A leucine near the end of a helix, with a tyrosine beside it and charged side chains nearby, marked the site on the regulatory protein RecX from Weeksellaceae against which this nanobody was modelled. Every structure and effect described here was computed, by predicting the complex and rating its interface, and none was measured.

Target sequence: MNFSKDNQKKIYTIDEIKDKMAKYCLYQDRCHWEVEKKLRDFDLIPEAKDEILFKLIHYGFLNEERFVHSFVRGKVNQKMWGRNRLRQELKMRQIDQKLIEKAFKEEIDLDKYWNNLLHLTQKKFNLLASERESFKKINKVKAYLAYKGYEFDLMNDAIETVKTKE

Starting nanobody: QVQLVETGGGLVQPGGSLRLSCTASGFTFGDHRMNWVRQAPGKGLEWLSGISSDGNNTYYADSVKGRFTISRDNAKNTLYLQMNSLQPDDTAVYFCARSGEDPSGEITVYWGQGTQVTVSS

This is the structural model for those sequences.
């Protein structure tokens, strides 16, 4: 049978949708925005959607604060993201600003954050060893660090640290 | 076949402790996030805790945070739940759970048979 958009409209009971959503949350931590987006697959009336959200929260499958802390920790540790990119991504997911800043304070080890920044700075300088113009090399490093989400004052400090190292 | 076997449940007095184990087979255990869930008599499933595939990230429901500790030993294909300060409303069947995608791309959950924990004076 061919794949078509019409074959995607299966009819599910509310209990089946609750089970699918619980499984969705078991796979990884989710935020409210992600769960609401996934629920759009099921063409629910608002009251049914609200009931499903309530149950997910009540039974611990969905927790916005847990999601934000997990997201911040994971992206710093695994992708070496800076706070500007973290903030942008979480704001896109409609996370409250106060919750974002609380997670930064609680989850980001500042020594590790700095060491991540130094590591990325040194790595990017090494990849640009063939660039003879110092001005162009520094600008490319700055662009890369800005893309990773690092603050301009910290990236300038990291660049100076790398440049004065033997 | 994917197989999950929970052990370590039993009867304990309020304030007591238990350590649950979940032995996994039929899949590469170290590639998967694992979870503990429970079901109290007459209630739905409640998510309790999760742990990343490498064990470096742990997550807890507010109802058990500070009392329960999830851990894993990937060399032994075993998931653990240390439960302290148990209370009567912790009485439930406890399941370990692995989620993953089946060949059709749909998210599925594999469960064990569960282990009964009863907290009673």
């Amino acid at each position: 049978m061919n794949f078509s958009k019409d074959n995607q409209k299966k009819i599910y009971t509310i209990d089946e949708i609750k089970d699918k959503m619980a499984k969705y949350c078991l796979y990884q931590d989710r935020c409210h925005w992600e769960v609401e987006k996934k629920l759009r697959d099921f063409d629910l009336i608002p009251e049914a959607k609200d009931e499903i959200l309530f149950k997910l929260i009540h039974y611990g499958f969905l927790n916005e604060e847990r999601f934000v802390h997990s997201f911040v920790r994971g992206k710093v540790n695994q992708k070496m993201w800076g706070r500007n990119r973290l903030r942008q991504e979480l704001k896109m997911r409609q996370i409250d600003q106060k919750l974002i800043e609380k997670a930064f304070k609680e989850e980001i080890d500042l020594d590790k954050y700095w060491n991540n920044l130094l590591h990325l700075t040194q790595k990017k300088f090494n990849l640009l060893a063939s660039e003879r113009e110092s001005f162009k090399k520094i600008n490319k490093v700055k662009a890369y660090l800005a893309y990773k989400g690092y603050e301009f004052d910290l990236m300038n400090d990291a660049i100076e640290t790398v440049k004065t190292k033997e | 076949q994917v197989q999950l076997v929970e052990t370590g449940g039993g009867l304990v007095q309020p304030g007591g402790s238990l350590r649950l184990s979940c032995t996994a087979s039929g899949f590469t255990f170290g590639d998967h996030r694992m979870n503990w869930v429970r079901q109290a008599p007459g209630k739905g499933l409640e998510w309790l805790s999760g742990i990343s595939s490498d064990g470096n990230n742990t997550y807890y429901a507010d109802s058990v945070k500070g009392r329960f500790t999830i851990s894993r030993d990937n060399a032994k294909n075993t998931l653990y739940l240390q439960m302290n300060s148990l209370q009567p409303d912790d009485t439930a069947v406890y399941f370990c759970a692995r989620s993953g995608e089946d060949p059709s791309g749909e998210i599925t959950v594999y469960w064990g048979q569960g282990t009964q924990v009863t907290v009673s004076s």

Residues are numbered sequentially along each chain, without an antibody numbering scheme. In the starting model, that leucine, RecX Leu26, was surrounded by the nanobody's Asn35, Trp47, Val109 and Trp111, while the neighbouring Tyr27 lay against Ser99 and Ile107 of the third binding loop, CDR3. Each mutant was compared with the baseline, meaning the best design up to that point.

Ser99Gly, in CDR3, was predicted to diminish binding. The serine had rested against RecX Tyr27 and hydrogen-bonded to its backbone, whereas the mutant could not be placed reliably on the target. Glycine has no side chain to pack and loosens the backbone, and either might have contributed.

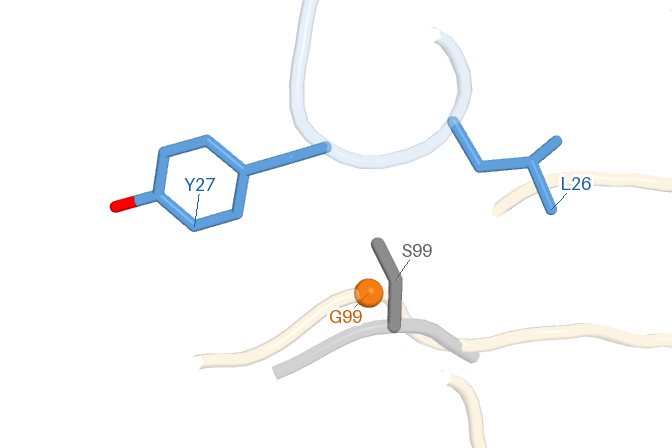
Ser99Gly beside RecX Leu26 and Tyr27, with the old side chain in gray, the new residue in orange and target residues in blue. Only one of the repeated predictions is pictured each time, with dashes for its possible hydrogen bonds; a bond that most other predictions lack is treated as absent in the text.

Ser99Asp, at the same position, brought a large predicted loss. No dependable model emerged to show what became of the contacts with RecX Tyr27. A plausible reading is that a charged carboxylate, which is costly to strip of water, was ill suited to the largely nonpolar surface there.

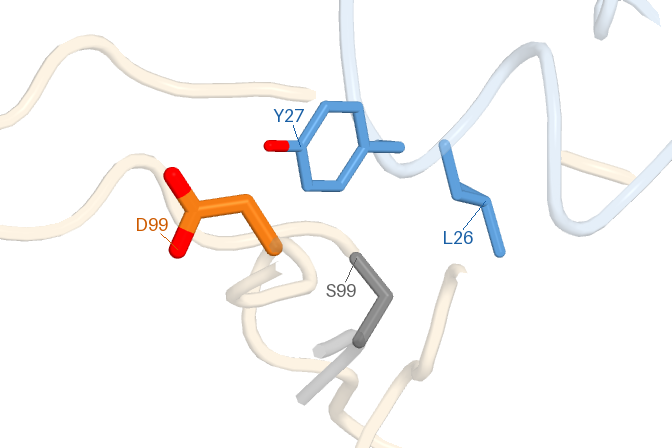
Ser99Asp with RecX Leu26 and Tyr27.

Tyr59Glu, in the nanobody's CDR2, left predicted binding about the same. The tyrosine had leaned on RecX Ser70. Glutamate hydrogen-bonded to that serine, lay against Arg66 and formed a salt bridge with Arg73, but it also approached the target's negatively charged Asp29. Attraction and repulsion may have cancelled, and the baseline kept its tyrosine.

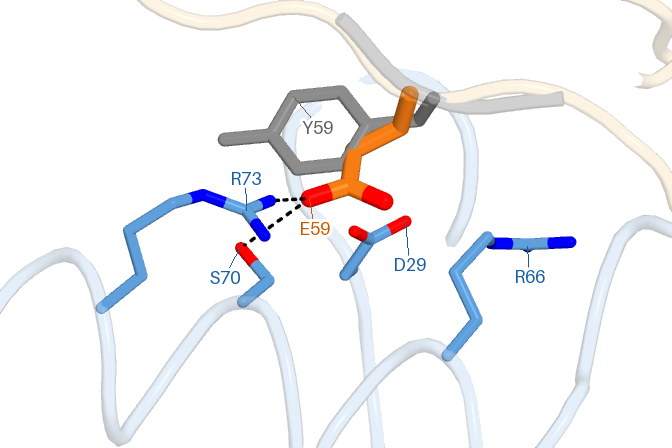
Nanobody Tyr59Glu among RecX Asp29, Arg66, Ser70 and Arg73.

Asn35Met, in CDR1, was expected to reduce affinity. Asparagine had sat against RecX Leu26, and with methionine the arrangement of the complex became uncertain. Although methionine is chemically a good partner for leucine, its longer side chain may not have fitted the space.

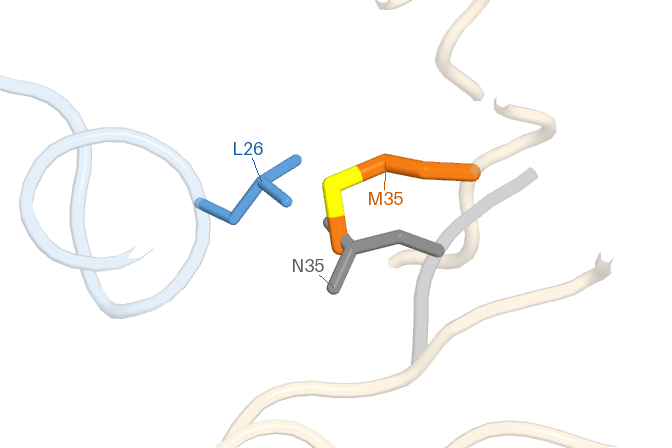
Asn35Met next to RecX Leu26.

Arg33Gly, also in CDR1, was predicted to destabilize the complex severely. Arginine had formed a salt bridge with RecX Asp29, and the mutant had no trustworthy binding geometry. Glycine removes the whole side chain and frees the backbone as well, so the loss could not be assigned to the missing charge alone.

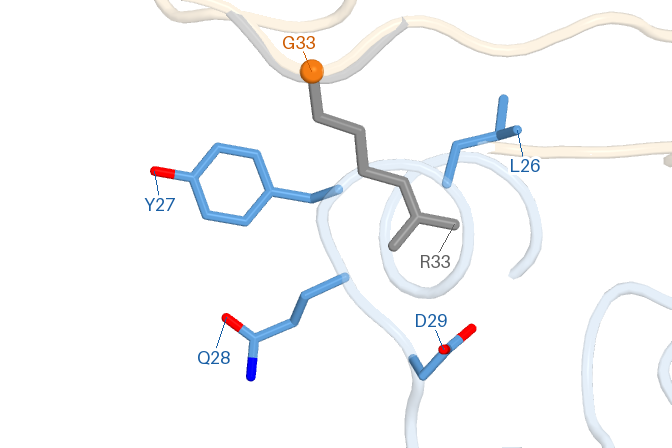
Arg33Gly laid onto the earlier design's pose, with RecX Leu26, Tyr27, Gln28 and Asp29.

Combining Ser53Gly in CDR2 with Ser99Gly gave a predicted loss. Ser53 had made no consistent contact with the target, Ser99 had engaged RecX Tyr27, and the mutant's contacts could not be read with confidence. The outcome resembled that of Ser99Gly alone, which may have been enough to account for it.

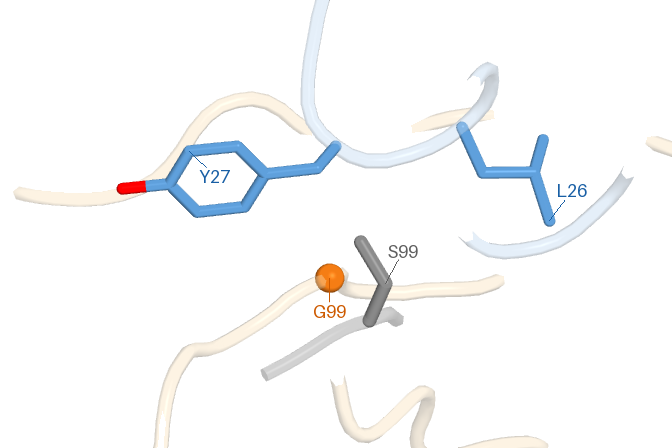
The Ser99Gly substitution of this pair, near RecX Leu26 and Tyr27.

Tyr59Asn together with Ser99Asp was predicted to diminish binding sharply. The original residues had touched RecX Ser70 and Tyr27, respectively, and the model found no convincing placement once they were replaced. Since Ser99Asp had been very damaging by itself, little could be learned about the asparagine.

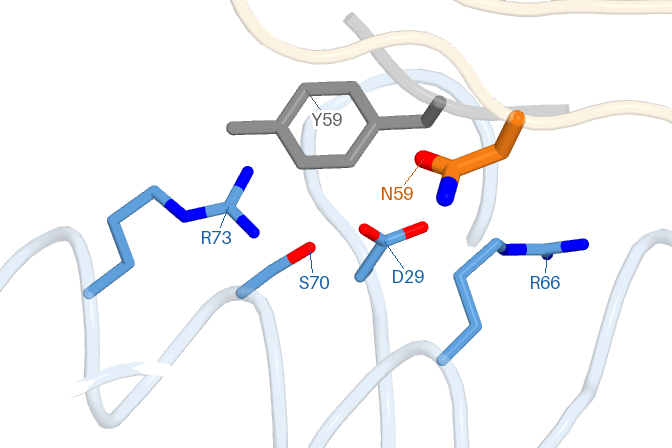
Nanobody Tyr59Asn with RecX Asp29, Arg66, Ser70 and Arg73.

A mutant carrying Thr58Gln in CDR2 and Val109Asp in CDR3 was expected to reduce affinity. Thr58 had only grazed RecX Arg73, while Val109 had nestled against Lys23 and Leu26. The new complex was too uncertain to interpret. A charge placed against the target's leucine seemed the likelier cause, although neither substitution was tested alone.

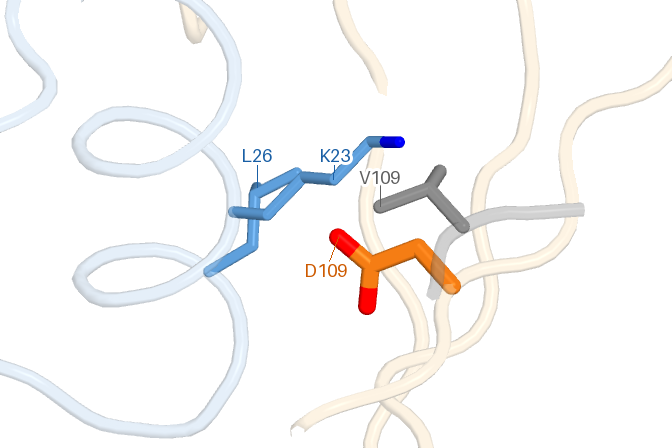
Val109Asp beside RecX Lys23 and Leu26.

Gly100Val, in CDR3, produced a large predicted gain and became the baseline. The contacts did not explain it: valine, like glycine, only brushed RecX Tyr27, and the nanobody's Ser99 even lost its hydrogen bond to that residue's backbone. Valine allows far fewer backbone conformations than glycine, so it may have held the loop in a shape suited to the site.

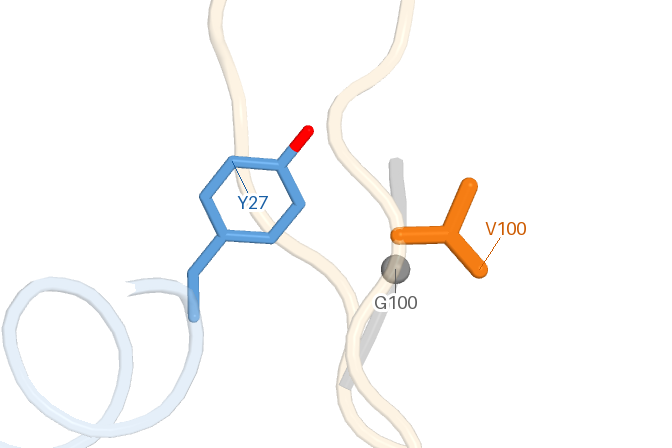
Gly100Val near RecX Tyr27.

Ser53Gly and Ser99Ala, added to the Val100 baseline, were predicted to boost binding, and both were carried forward. Position 53 still had no lasting contact with the target. Ser99 had by now only rested against RecX Tyr27, whereas alanine touched both Leu26 and Tyr27. A methyl group plausibly suited this nonpolar spot, offering packing that glycine lacked without the charge of aspartate, but the credit could not be divided between the substitutions.

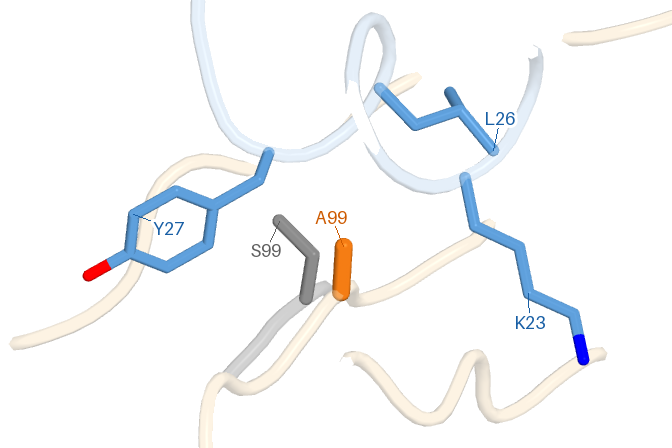
Ser99Ala with RecX Lys23, Leu26 and Tyr27.

Arg33Ala with Val109Glu was predicted to destabilize the complex greatly. In the new baseline, Arg33 had paired with RecX Asp29 and hydrogen-bonded to the backbone of Leu26, while Val109 had lain against the target's Lys23 and Leu26. The mutant could not be positioned with any certainty. An acidic residue at 109 had again accompanied a loss, though cutting position 33 back to a methyl group might have mattered too.

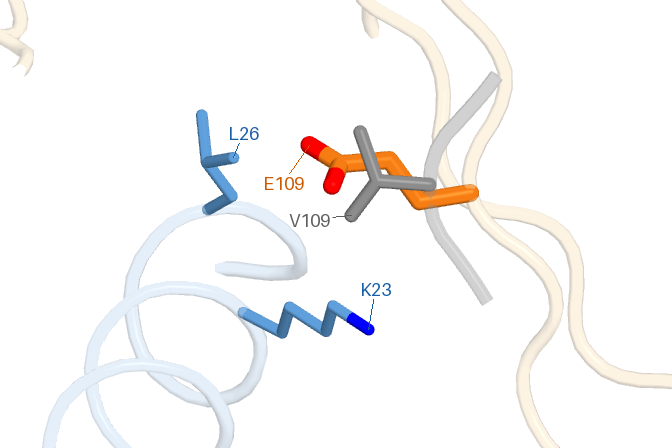
Val109Glu laid onto the earlier design's pose, beside RecX Lys23 and Leu26.

Arg33Asn made no appreciable difference to predicted affinity and was not kept. Asparagine gave up both the salt bridge to RecX Asp29 and the hydrogen bond to Leu26, and merely skimmed Tyr27. In the nanobody's framework, the Gly44 backbone gained a hydrogen bond to RecX Tyr59, while Trp111 lost contact with RecX Leu26. The salt bridge thus appeared dispensable in this baseline, perhaps because the interface could adjust elsewhere.

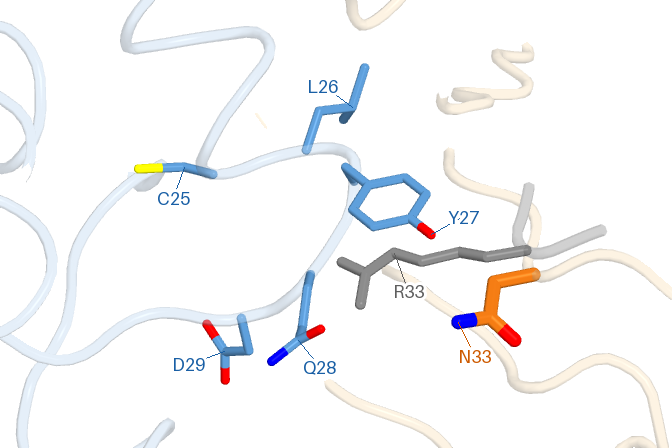
Arg33Asn alongside the RecX stretch from Cys25 to Asp29.

For Arg33Gln paired with Glu101Phe in CDR3, the result was a predicted loss. Glutamine kept the hydrogen bond to the RecX Leu26 backbone but not the salt bridge, and phenylalanine lay against RecX Tyr27 as glutamate had. The nanobody's Tyr59 also picked up contacts with the target's Asp29 and Arg66. These changes offered no clear cause. Given that arginine had been replaceable, the bulky ring at 101 was a reasonable but unproven suspect.

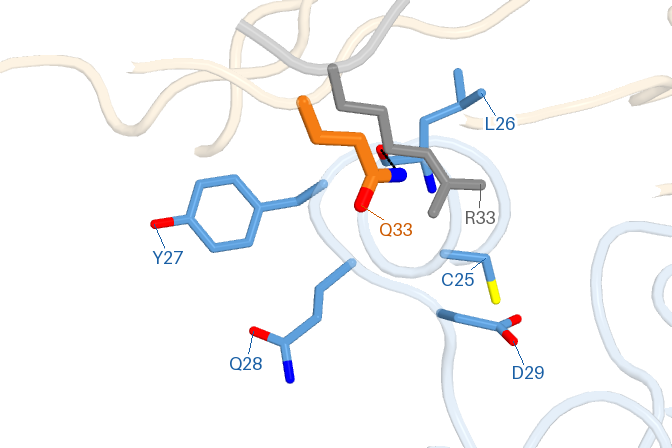
Arg33Gln with RecX Cys25, Leu26, Tyr27, Gln28 and Asp29.

Glu101Asp was predicted to be essentially neutral, and the baseline stood. The shorter acid still touched RecX Tyr27, although the nanobody's Arg33 lost its hydrogen bond to the target's Leu26 backbone. Neither that bond nor the exact length of the acidic side chain seemed critical.

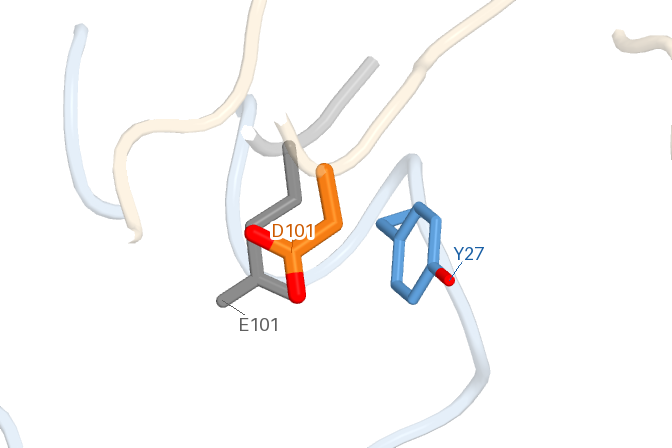
Glu101Asp next to RecX Tyr27.

With Arg33Leu, expected affinity hardly moved, so arginine stayed. In place of the polar bonds to RecX Leu26 and Asp29, leucine made only glancing contact with Leu26 and Tyr27. The nanobody's Tyr59 meanwhile shifted from RecX Ser70 to Asp29 and Arg66. That leucine and asparagine were both tolerated suggested that some bulk at position 33 mattered more than a particular chemistry.

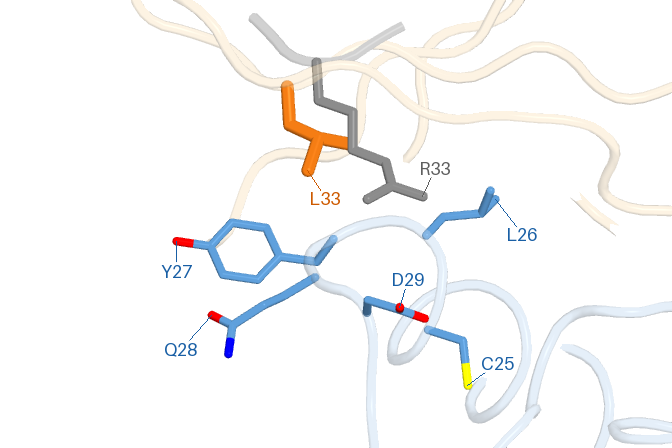
Arg33Leu beside RecX residues Cys25 through Asp29.

Tyr59Ile with Val109Leu left the predicted stability of the complex roughly unchanged, and neither was retained. Isoleucine touched RecX Asp29 where tyrosine had touched Ser70, and leucine preserved valine's contacts with the target's Lys23 and Leu26. Elsewhere in the nanobody, the Gly44 backbone gained a hydrogen bond to RecX Tyr59 and Leu45 met RecX Phe61, while Arg33 lost its salt bridge and Trp111 parted from RecX Leu26. These exchanges may have balanced out.

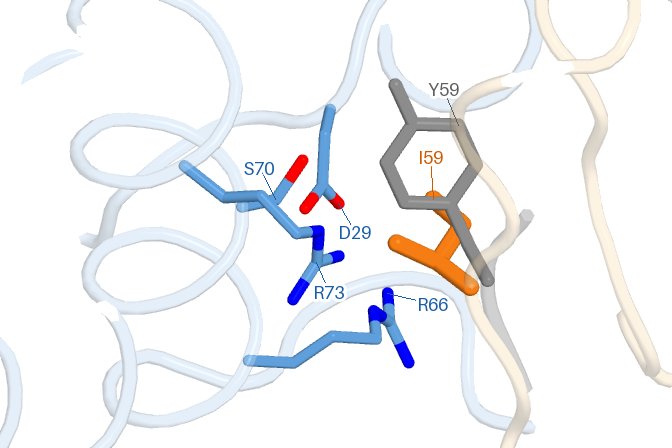
Nanobody Tyr59Ile among RecX Asp29, Arg66, Ser70 and Arg73.

The best design overall carried Ser53Gly, Ser99Ala and Gly100Val. It represented a large predicted gain over the start, and its interface was modelled with moderate confidence.

Final nanobody: QVQLVETGGGLVQPGGSLRLSCTASGFTFGDHRMNWVRQAPGKGLEWLSGISGDGNNTYYADSVKGRFTISRDNAKNTLYLQMNSLQPDDTAVYFCARAVEDPSGEITVYWGQGTQVTVSS

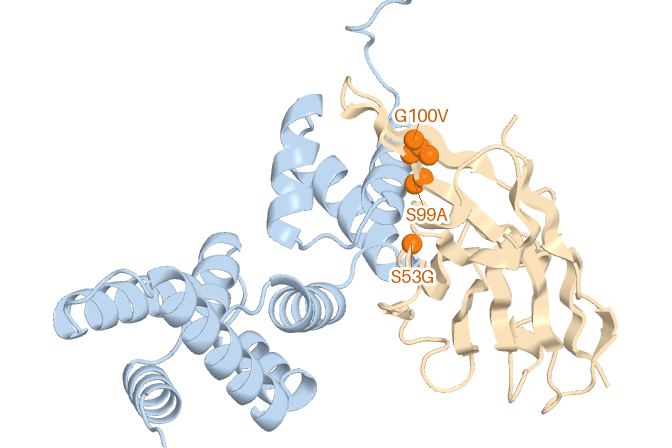
The whole final complex, with RecX in pale blue, the nanobody in pale orange and the side chains that differ from the start as orange spheres.

Taken together, the predictions favored a binder that enclosed RecX Leu26 and Tyr27 with closely fitting, mostly uncharged side chains. The nanobody's Asn35, Ala99, Val109 and Trp111 surrounded the leucine, with Asn35 also hydrogen-bonding to its backbone, and Ile107 covered the target's Lys23, Tyr24 and Tyr27. Around this core, the nanobody's Glu106 paired with RecX Lys20 and its Glu46 lay against RecX Tyr59. Framework Trp47 made a backbone hydrogen bond to that same tyrosine and rested on the target's Gly60, Phe61 and Arg66. Nanobody positions 46, 47, 106, 107 and 111 were never varied, so their importance was inferred from contacts alone.

In CDR3, the predictions favored valine over glycine at 100 and a small, uncharged side chain at 99, best seen with alanine alongside Gly53. Position 109 appeared to suit an aliphatic residue such as valine or leucine, and either acid served at 101. Nanobody positions 33 and 59 accepted varied chemistry, and making or breaking a salt bridge there did not reliably change predicted binding. The choices to avoid were glycine or aspartate at 99, methionine at 35 and glycine at 33, all tested in the starting design. Acids at 109, alanine at 33 and phenylalanine at 101 also looked unfavorable, though less certainly, because each appeared only alongside another substitution.